Antibody Fv mutations against an ArnR1-like winged helix-turn-helix protein

A tyrosine projecting from a helix was the most distinctive residue of the site, which also included a short asparagine-bearing loop and several lysines and arginines. The target was an ArnR1-like winged helix-turn-helix domain-containing protein from the TACK group of archaea, and the binder was an antibody Fv.

Target sequence: MTSEIFPNPIDISISERRSKLDILITVLKSIQGGMDKPTRIMYAANMSWNSTQKVFADLLRQELIYVTEEQGARRAKKRYHLTDKGMNVLDYFQGASSLLNA

Starting design: VH: EVQLQQSGAEVVRSGASVKLSCTASGFSLTDYIVHWVKQRPEKGLEWIGWINSKGSADYVPKFQGKATMTADTSSNTAYLQLSSLTSEDTAVYYCNAVDRKNPFKYEYWGQGTLVTVSA VL: DIVMTQSQKFMSTSVGDRVSITCKASQNVDDDLAWYQQKPGQSPKLMIYSASSRYTGVPDRFTGSGSGTDFTLTISNMQSEDLADYFCQQSEDPLWTFGAGTKLELK

In silico complex, binder last:
Amino acid sequence: MTSEIFPNPIDISISERRSKLDILITVLKSIQGGMDKPTRIMYAANMSWNSTQKVFADLLRQELIYVTEEQGARRAKKRYHLTDKGMNVLDYFQGASSLLNA
Amino acid sequence: EVQLQQSGAEVVRSGASVKLSCTASGFSLTDYIVHWVKQRPEKGLEWIGWINSKGSADYVPKFQGKATMTADTSSNTAYLQLSSLTSEDTAVYYCNAVDRKNPFKYEYWGQGTLVTVSA
Amino acid sequence: DIVMTQSQKFMSTSVGDRVSITCKASQNVDDDLAWYQQKPGQSPKLMIYSASSRYTGVPDRFTGSGSGTDFTLTISNMQSEDLADYFCQQSEDPLWTFGAGTKLELK
């Protein structure tokens, strides 16, 4: 009796979620550290520009960050900041990491 | 001690390709962004683009299709390949490495590689 | 692309002079502006970053000022070793651009 509908998805799903979570936490840490410019955050997180924009969209949708825009430029100048929710996620993750590494 | 060492001068035929290297000593490129810069006499400095240690790169539009950047963290070396060479590609090419987390506070320049394209 | 304009290609100067080199960006680049020095046969050397911060080892006679679109590099008490090409460069955009440079020459 085999289930052809459900290959071993737990290992793949867990690995994919950990990889995405690591990226999200890195971006949040960068912003917590004072980076608000998208190019600085991109460099710190070791991402491409396109990947950076997708990560920002996800973080904005989850309300972990918010964006402000400066007027007067030909292009909108975006600056990224942590929400209270974003700070709490970081605190929770750092607390769990500390316990696992201790 | 700490340096970026670039490969030696190249004389190559028009229409050919060339691959330049930029090797870091005394620090790991894993923590750096590598920029490539072209300099022709009387034309000043032109950014080609940047590449990170995961191989993600962005190019200035005029170098799309002309330049291909790669990075090999196991050899601590970044590469610039130039294809379909013409006389316009004759220049000195520099690599520049900036700290990924503190760009502009920590940076290194290679010594430059002269590429000469012959007819 | 953000165009960086250095209106003077050459500037004549003497040792001891105060020299001001200007750079204008085609759009607001905040303070994401660097100044580089380059001597013949050498790679560029970073002098000023973030518009006004001196890089390590740069003498205090080098001063960067400005923000937004208009920037100035000032060399007070110019020395013979300061004769070089000077380039501004913006990093506000993910792909950086340089000014065409200003060469300091002796009168």

Binding was never measured; all structures and outcomes came from a structure prediction model. Residues were numbered sequentially along each chain, without an antibody numbering scheme. Each step mutated the best design so far, called the incumbent, and was compared with it.

Step 1. Heavy-chain Asn52Asp was predicted to be very harmful. In CDR-H2, the asparagine had hydrogen-bonded to both the side chain and backbone of target Asn46, whereas the variant could not be placed reliably. Aspartate has a similar shape but is charged and lacks the amide donor, which this loop probably required.

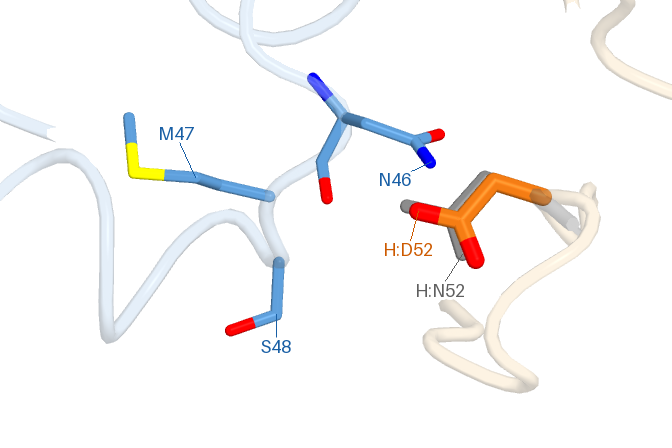
Heavy-chain Asn52Asp overlaid on the earlier pose, with the old side chain in gray, the new one in orange and target Asn46, Met47 and Ser48 in blue. Each close-up shows one of several predicted models, with close polar atoms joined by dashes; only those that persist from model to model count as bonds in the text.

Step 2. Heavy-chain Asp58Glu gave a predicted gain and was carried forward. Both acids at this CDR-H2 position only grazed target Trp49, so the contacts at this stage did not explain the improvement.

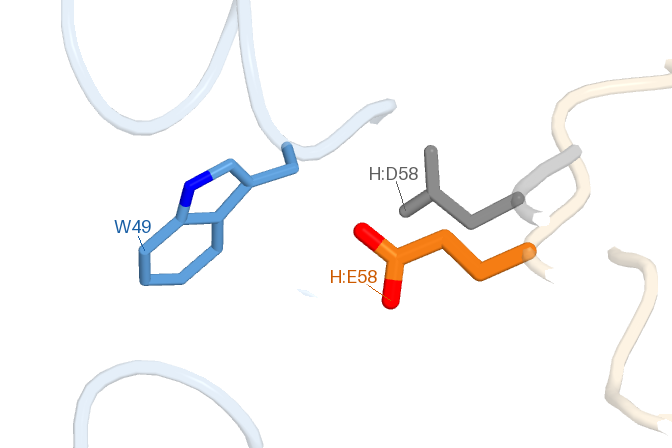
Heavy-chain Asp58Glu beside target Trp49.

Step 3. Heavy-chain Val98Gly, Asp99His and Lys101Val, with light-chain Val29Ile, were predicted to strengthen binding, and all four entered the incumbent. In CDR-H3, positions 98 and 99 made no lasting target contact, while Val101 rested on target Ala44 as the lysine had. In CDR-L1, position 29 lost a marginal contact with target Lys77, and Asp32 lost a salt bridge to target Arg40. Removing a lysine near a basic surface may have helped, but no mutation was tested alone.

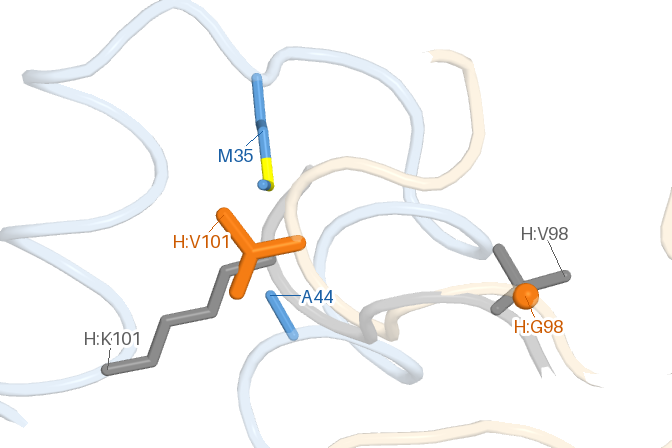
Heavy-chain Lys101Val and Val98Gly with target Met35 and Ala44.

Step 4. Heavy-chain Glu58Asp, His99Asp and Val101Lys, with light-chain Ile29Val, produced a predicted loss. In the incumbent, heavy-chain Glu58 now formed a salt bridge with target Arg75, which the shorter aspartate did not. Light-chain Asp93 and Pro94 also lost contact with target Arg74 and Arg75, respectively. These reversions left only heavy-chain Val98Gly, which therefore could not supply the accumulated gains by itself.

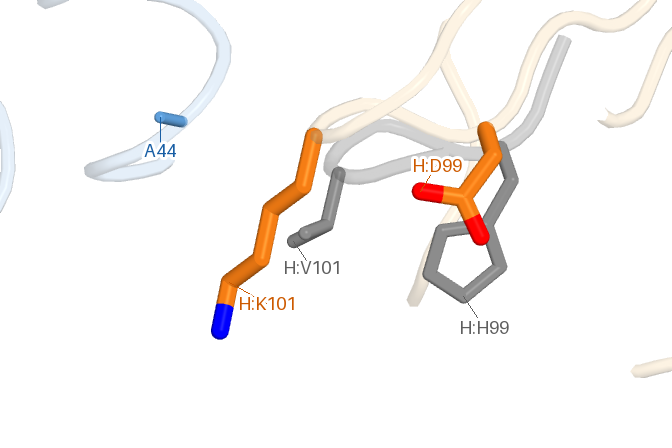
Heavy-chain Val101Lys and His99Asp near target Ala44, with the earlier binder overlaid on the new pose.

Step 5. Heavy-chain Asn52Leu was predicted to weaken binding greatly. The incumbent's asparagine hydrogen-bonded to the side chain of target Asn46 and the backbone of target Asn46 and Met47. Leucine, though similar in size, has no polar group to do this, which probably explained why no dependable complex emerged.

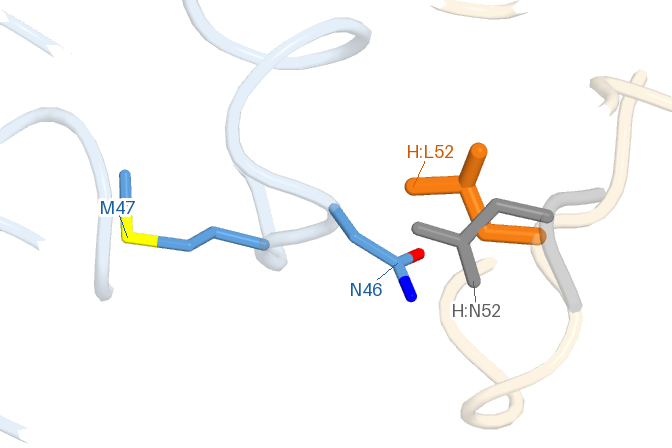
Heavy-chain Asn52Leu with target Asn46 and Met47.

Step 6. Heavy-chain Arg100Tyr brought a large predicted loss. This CDR-H3 arginine had lain against target Tyr43 and Asn46 and hydrogen-bonded to the backbone of target Ala44. With tyrosine, the binding mode became uncertain, suggesting that a rigid ring could not replace a long, flexible donor at the end of the helix.

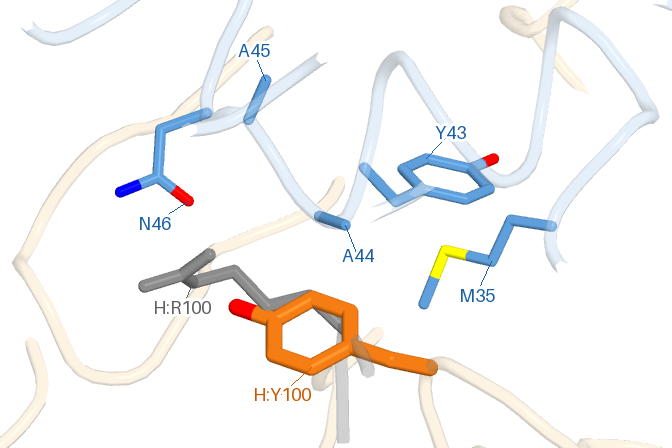
Heavy-chain Arg100Tyr among target Met35, Tyr43, Ala44, Ala45 and Asn46.

Step 7. Heavy-chain Ser53Leu was predicted to be harmful. The CDR-H2 serine had hydrogen-bonded to target Asn46, while leucine made no stable contact, and neighbouring heavy-chain Asn52 lost its bond to the target Met47 backbone. A small hydroxyl apparently suited this polar loop better than a hydrocarbon.

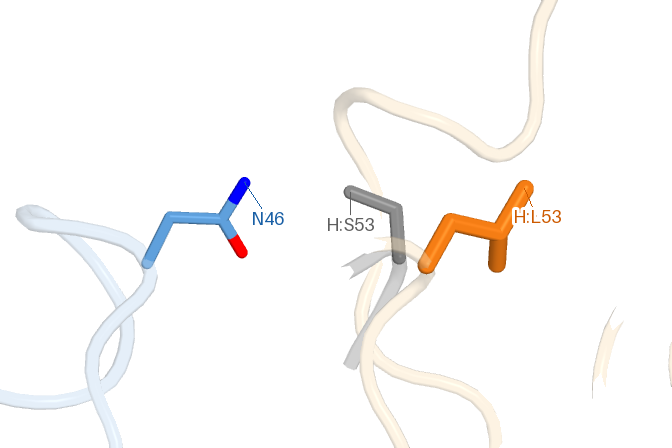
Heavy-chain Ser53Leu next to target Asn46.

Step 8. Heavy-chain Ile33Tyr, His35Met and Trp50Leu, with light-chain Asn28Ile, led to a large predicted loss. Heavy-chain Tyr33 still met target Tyr43, but Leu50 gave up the tryptophan's packing against target Met42 and Tyr43, and light-chain position 28 lost its backbone hydrogen bond to target Lys77. The Fv shifted, gaining some light-chain contacts while heavy-chain Asn52 lost two hydrogen bonds. Removal of the broad aromatic ring was a plausible cause, but was not isolated.

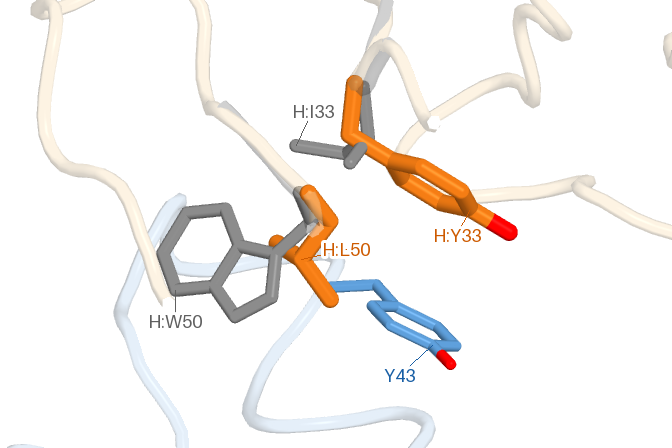
Heavy-chain Ile33Tyr and Trp50Leu around target Tyr43, with the earlier binder overlaid on the new pose.

Step 9. Light-chain Asp93Gln was predicted to weaken binding. The CDR-L3 aspartate had touched target Arg74 and hydrogen-bonded to its backbone. Glutamine lay against target Arg75 instead, and that arginine's salt bridge with heavy-chain Glu58 disappeared. A short acid seemed the better match for this basic loop.

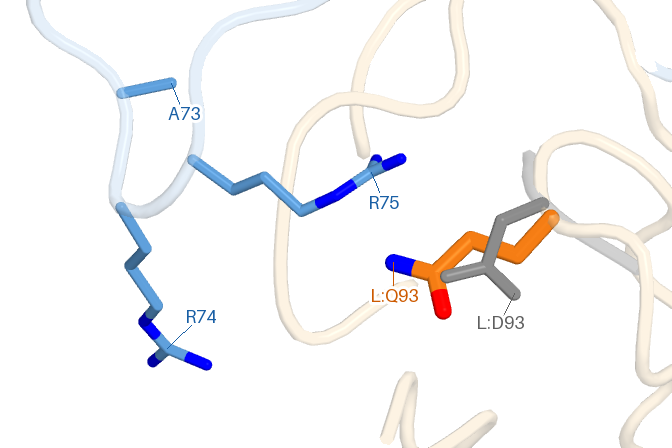
Light-chain Asp93Gln with target Ala73, Arg74 and Arg75.

Step 10. Heavy-chain Asn52Tyr was predicted to be severely harmful. The asparagine's hydrogen bonds to target Asn46 and Met47 gave way to a model with no trustworthy placement. Tyrosine can donate a hydrogen bond, but its bulky ring presumably held the donor too far out.

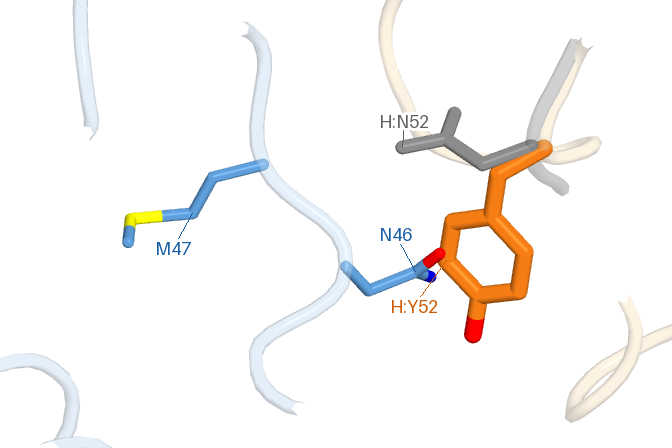
Heavy-chain Asn52Tyr overlaid on the earlier pose, beside target Asn46 and Met47.

Step 11. Heavy-chain Ser56Asn was predicted to be harmless but of no clear benefit, and was not retained. The CDR-H2 serine had touched only target Ser48; asparagine also reached target Met47 and hydrogen-bonded to the Ser48 backbone. Losses elsewhere, including the salt bridge from heavy-chain Glu58 to target Arg75, may have offset these additions.

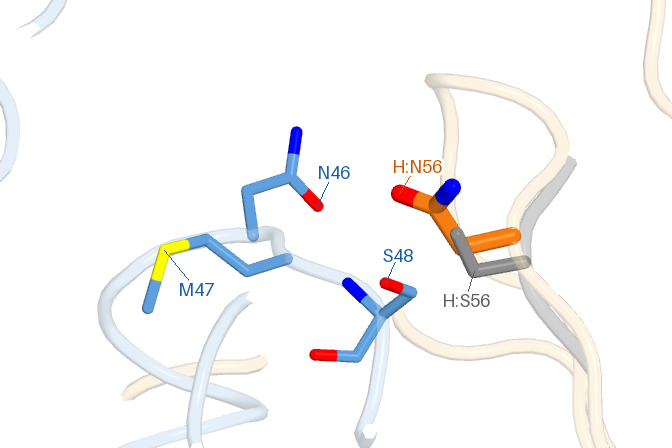
Heavy-chain Ser56Asn alongside target Asn46, Met47 and Ser48.

Step 12. For heavy-chain Asn52Gly, the predicted loss was large. Glycine merely brushed target Asn46 and made none of the former hydrogen bonds, and the Fv moved, losing contacts in both chains while gaining others. Since removing the side chain was also damaging, crowding alone was unlikely to explain this position's sensitivity.

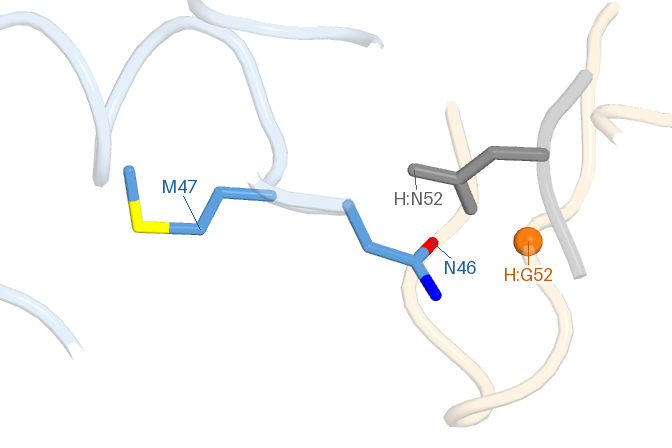
Heavy-chain Asn52Gly near target Asn46 and Met47.

Step 13. Heavy-chain Ser56Asp was predicted to be helpful and joined the incumbent. Like asparagine in step 11, aspartate added packing against target Met47 and a hydrogen bond to the target Ser48 backbone. Light-chain Glu92 gained contact with target Ala76, although a few other contacts lapsed. The acid's advantage over the amide may have reflected the site's positive charge, but it formed no salt bridge itself.

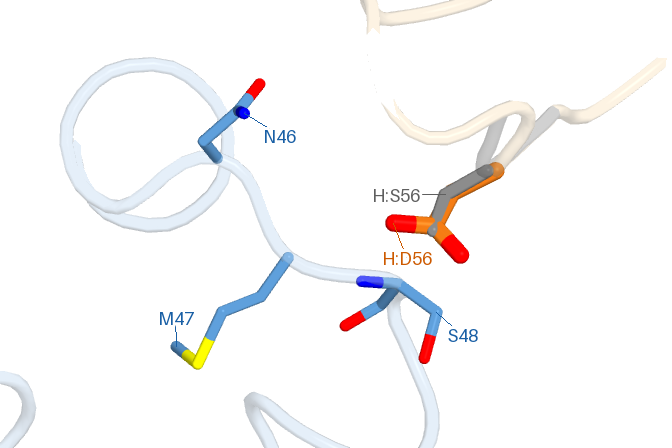
Heavy-chain Ser56Asp with target Asn46, Met47 and Ser48.

Step 14. Heavy-chain Ser53Leu, Arg100Ile and Phe104Glu, with light-chain Pro94Val, were predicted to weaken binding sharply. Heavy-chain Ser53 and Arg100 had supplied hydrogen bonds to target Asn46 and Ala44, heavy-chain Phe104 had skimmed target Arg40, and light-chain Pro94 had rested on target Thr39 and Arg75. The variant had no reliable orientation. Steps 6 and 7 made the first two mutations likely contributors, though the four effects could not be separated.

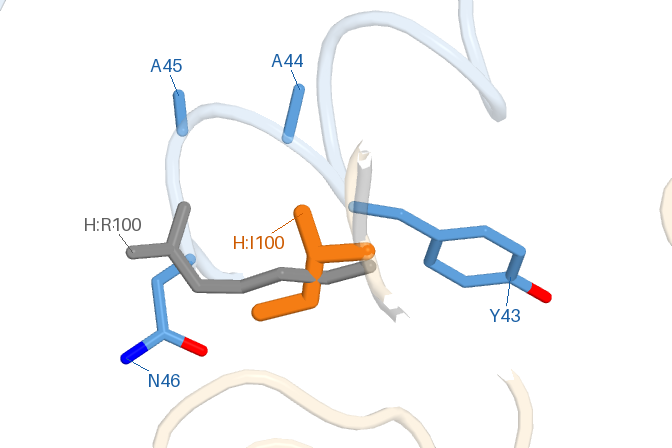
Heavy-chain Arg100Ile overlaid on the earlier pose, with target Tyr43, Ala44, Ala45 and Asn46.

Step 15. Heavy-chain Glu58Trp caused a large predicted loss. The salt bridge to target Arg75 vanished, and tryptophan found no lasting contact. Three new light-chain salt bridges did not compensate, so the contacts only partly explained the size of the effect.

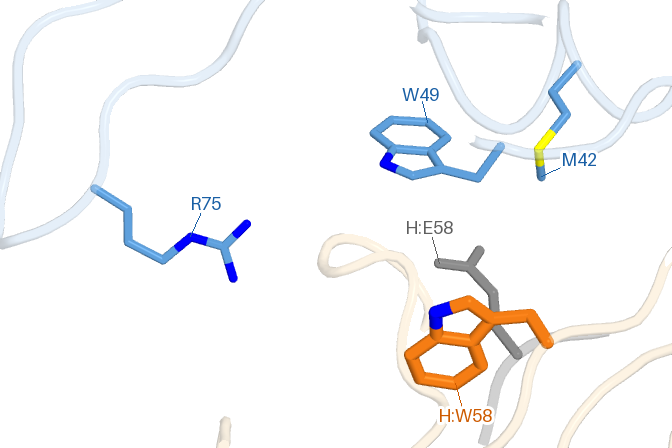
Heavy-chain Glu58Trp with target Met42, Trp49 and Arg75.

Step 16. Heavy-chain Asp56Asn and Arg100Gly, with light-chain Glu92Ser and Asp93Gly, were predicted to be very harmful. In the incumbent, light-chain Glu92 paired with target Lys77, and light-chain Asp93 hydrogen-bonded to target Thr39. The variant could not be positioned with confidence. Losing three acids and the arginine's hold on the target helix probably contributed, in unknown proportions.

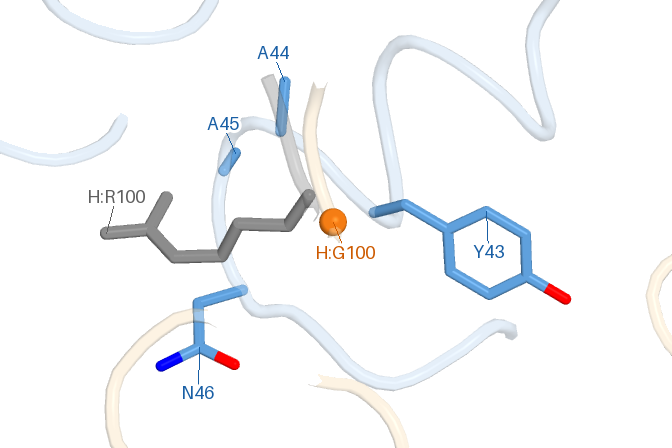
Heavy-chain Arg100Gly beside target Tyr43, Ala44, Ala45 and Asn46.

The best design overall came from step 13 and represented a large predicted gain over the start, with a confidently modelled interface. It carried heavy-chain Ser56Asp, Asp58Glu, Val98Gly, Asp99His and Lys101Val, and light-chain Val29Ile.

Final design: VH: EVQLQQSGAEVVRSGASVKLSCTASGFSLTDYIVHWVKQRPEKGLEWIGWINSKGDAEYVPKFQGKATMTADTSSNTAYLQLSSLTSEDTAVYYCNAGHRVNPFKYEYWGQGTLVTVSA VL: DIVMTQSQKFMSTSVGDRVSITCKASQNIDDDLAWYQQKPGQSPKLMIYSASSRYTGVPDRFTGSGSGTDFTLTISNMQSEDLADYFCQQSEDPLWTFGAGTKLELK

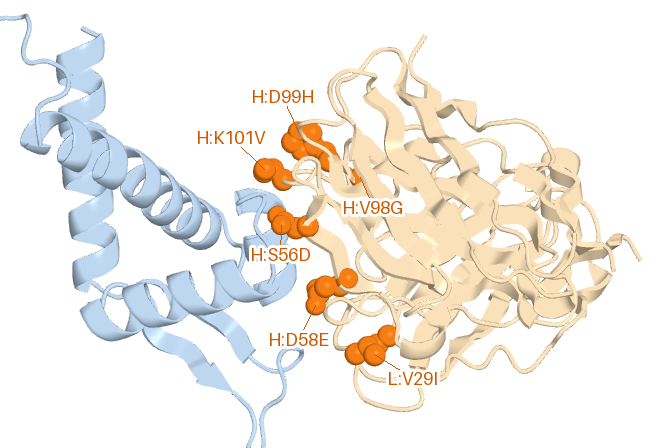
The whole final complex, with the target in pale blue, the binder in pale orange and side chains that differ from the start as orange spheres.

The predictions favored small polar side chains around target Asn46 to Ser48: asparagine at heavy-chain 52, serine at 53 and aspartate at 56. Heavy-chain Asn52 tolerated none of four replacements, although the final model showed it only packing against target Asn46. At the target helix, they favored keeping heavy-chain Arg100, which both packed and hydrogen-bonded. Heavy-chain Ile33 and Trp50 provided nonpolar cover for target Tyr43, and heavy-chain Val101 for target Ala44, but these were tested only in combinations.

Toward the target's basic residues, the predictions favored acids, notably a glutamate at heavy-chain 58 long enough to reach target Arg75, and aspartate at light-chain 93. Light-chain Asp30, Asp32 and Glu92 paired with target Arg79, Lys37 and Lys77, respectively. The changes to avoid, by these predictions, were replacing heavy-chain Asn52 or Arg100, putting large nonpolar groups at heavy-chain 53 or 58, and neutralizing light-chain Asp93.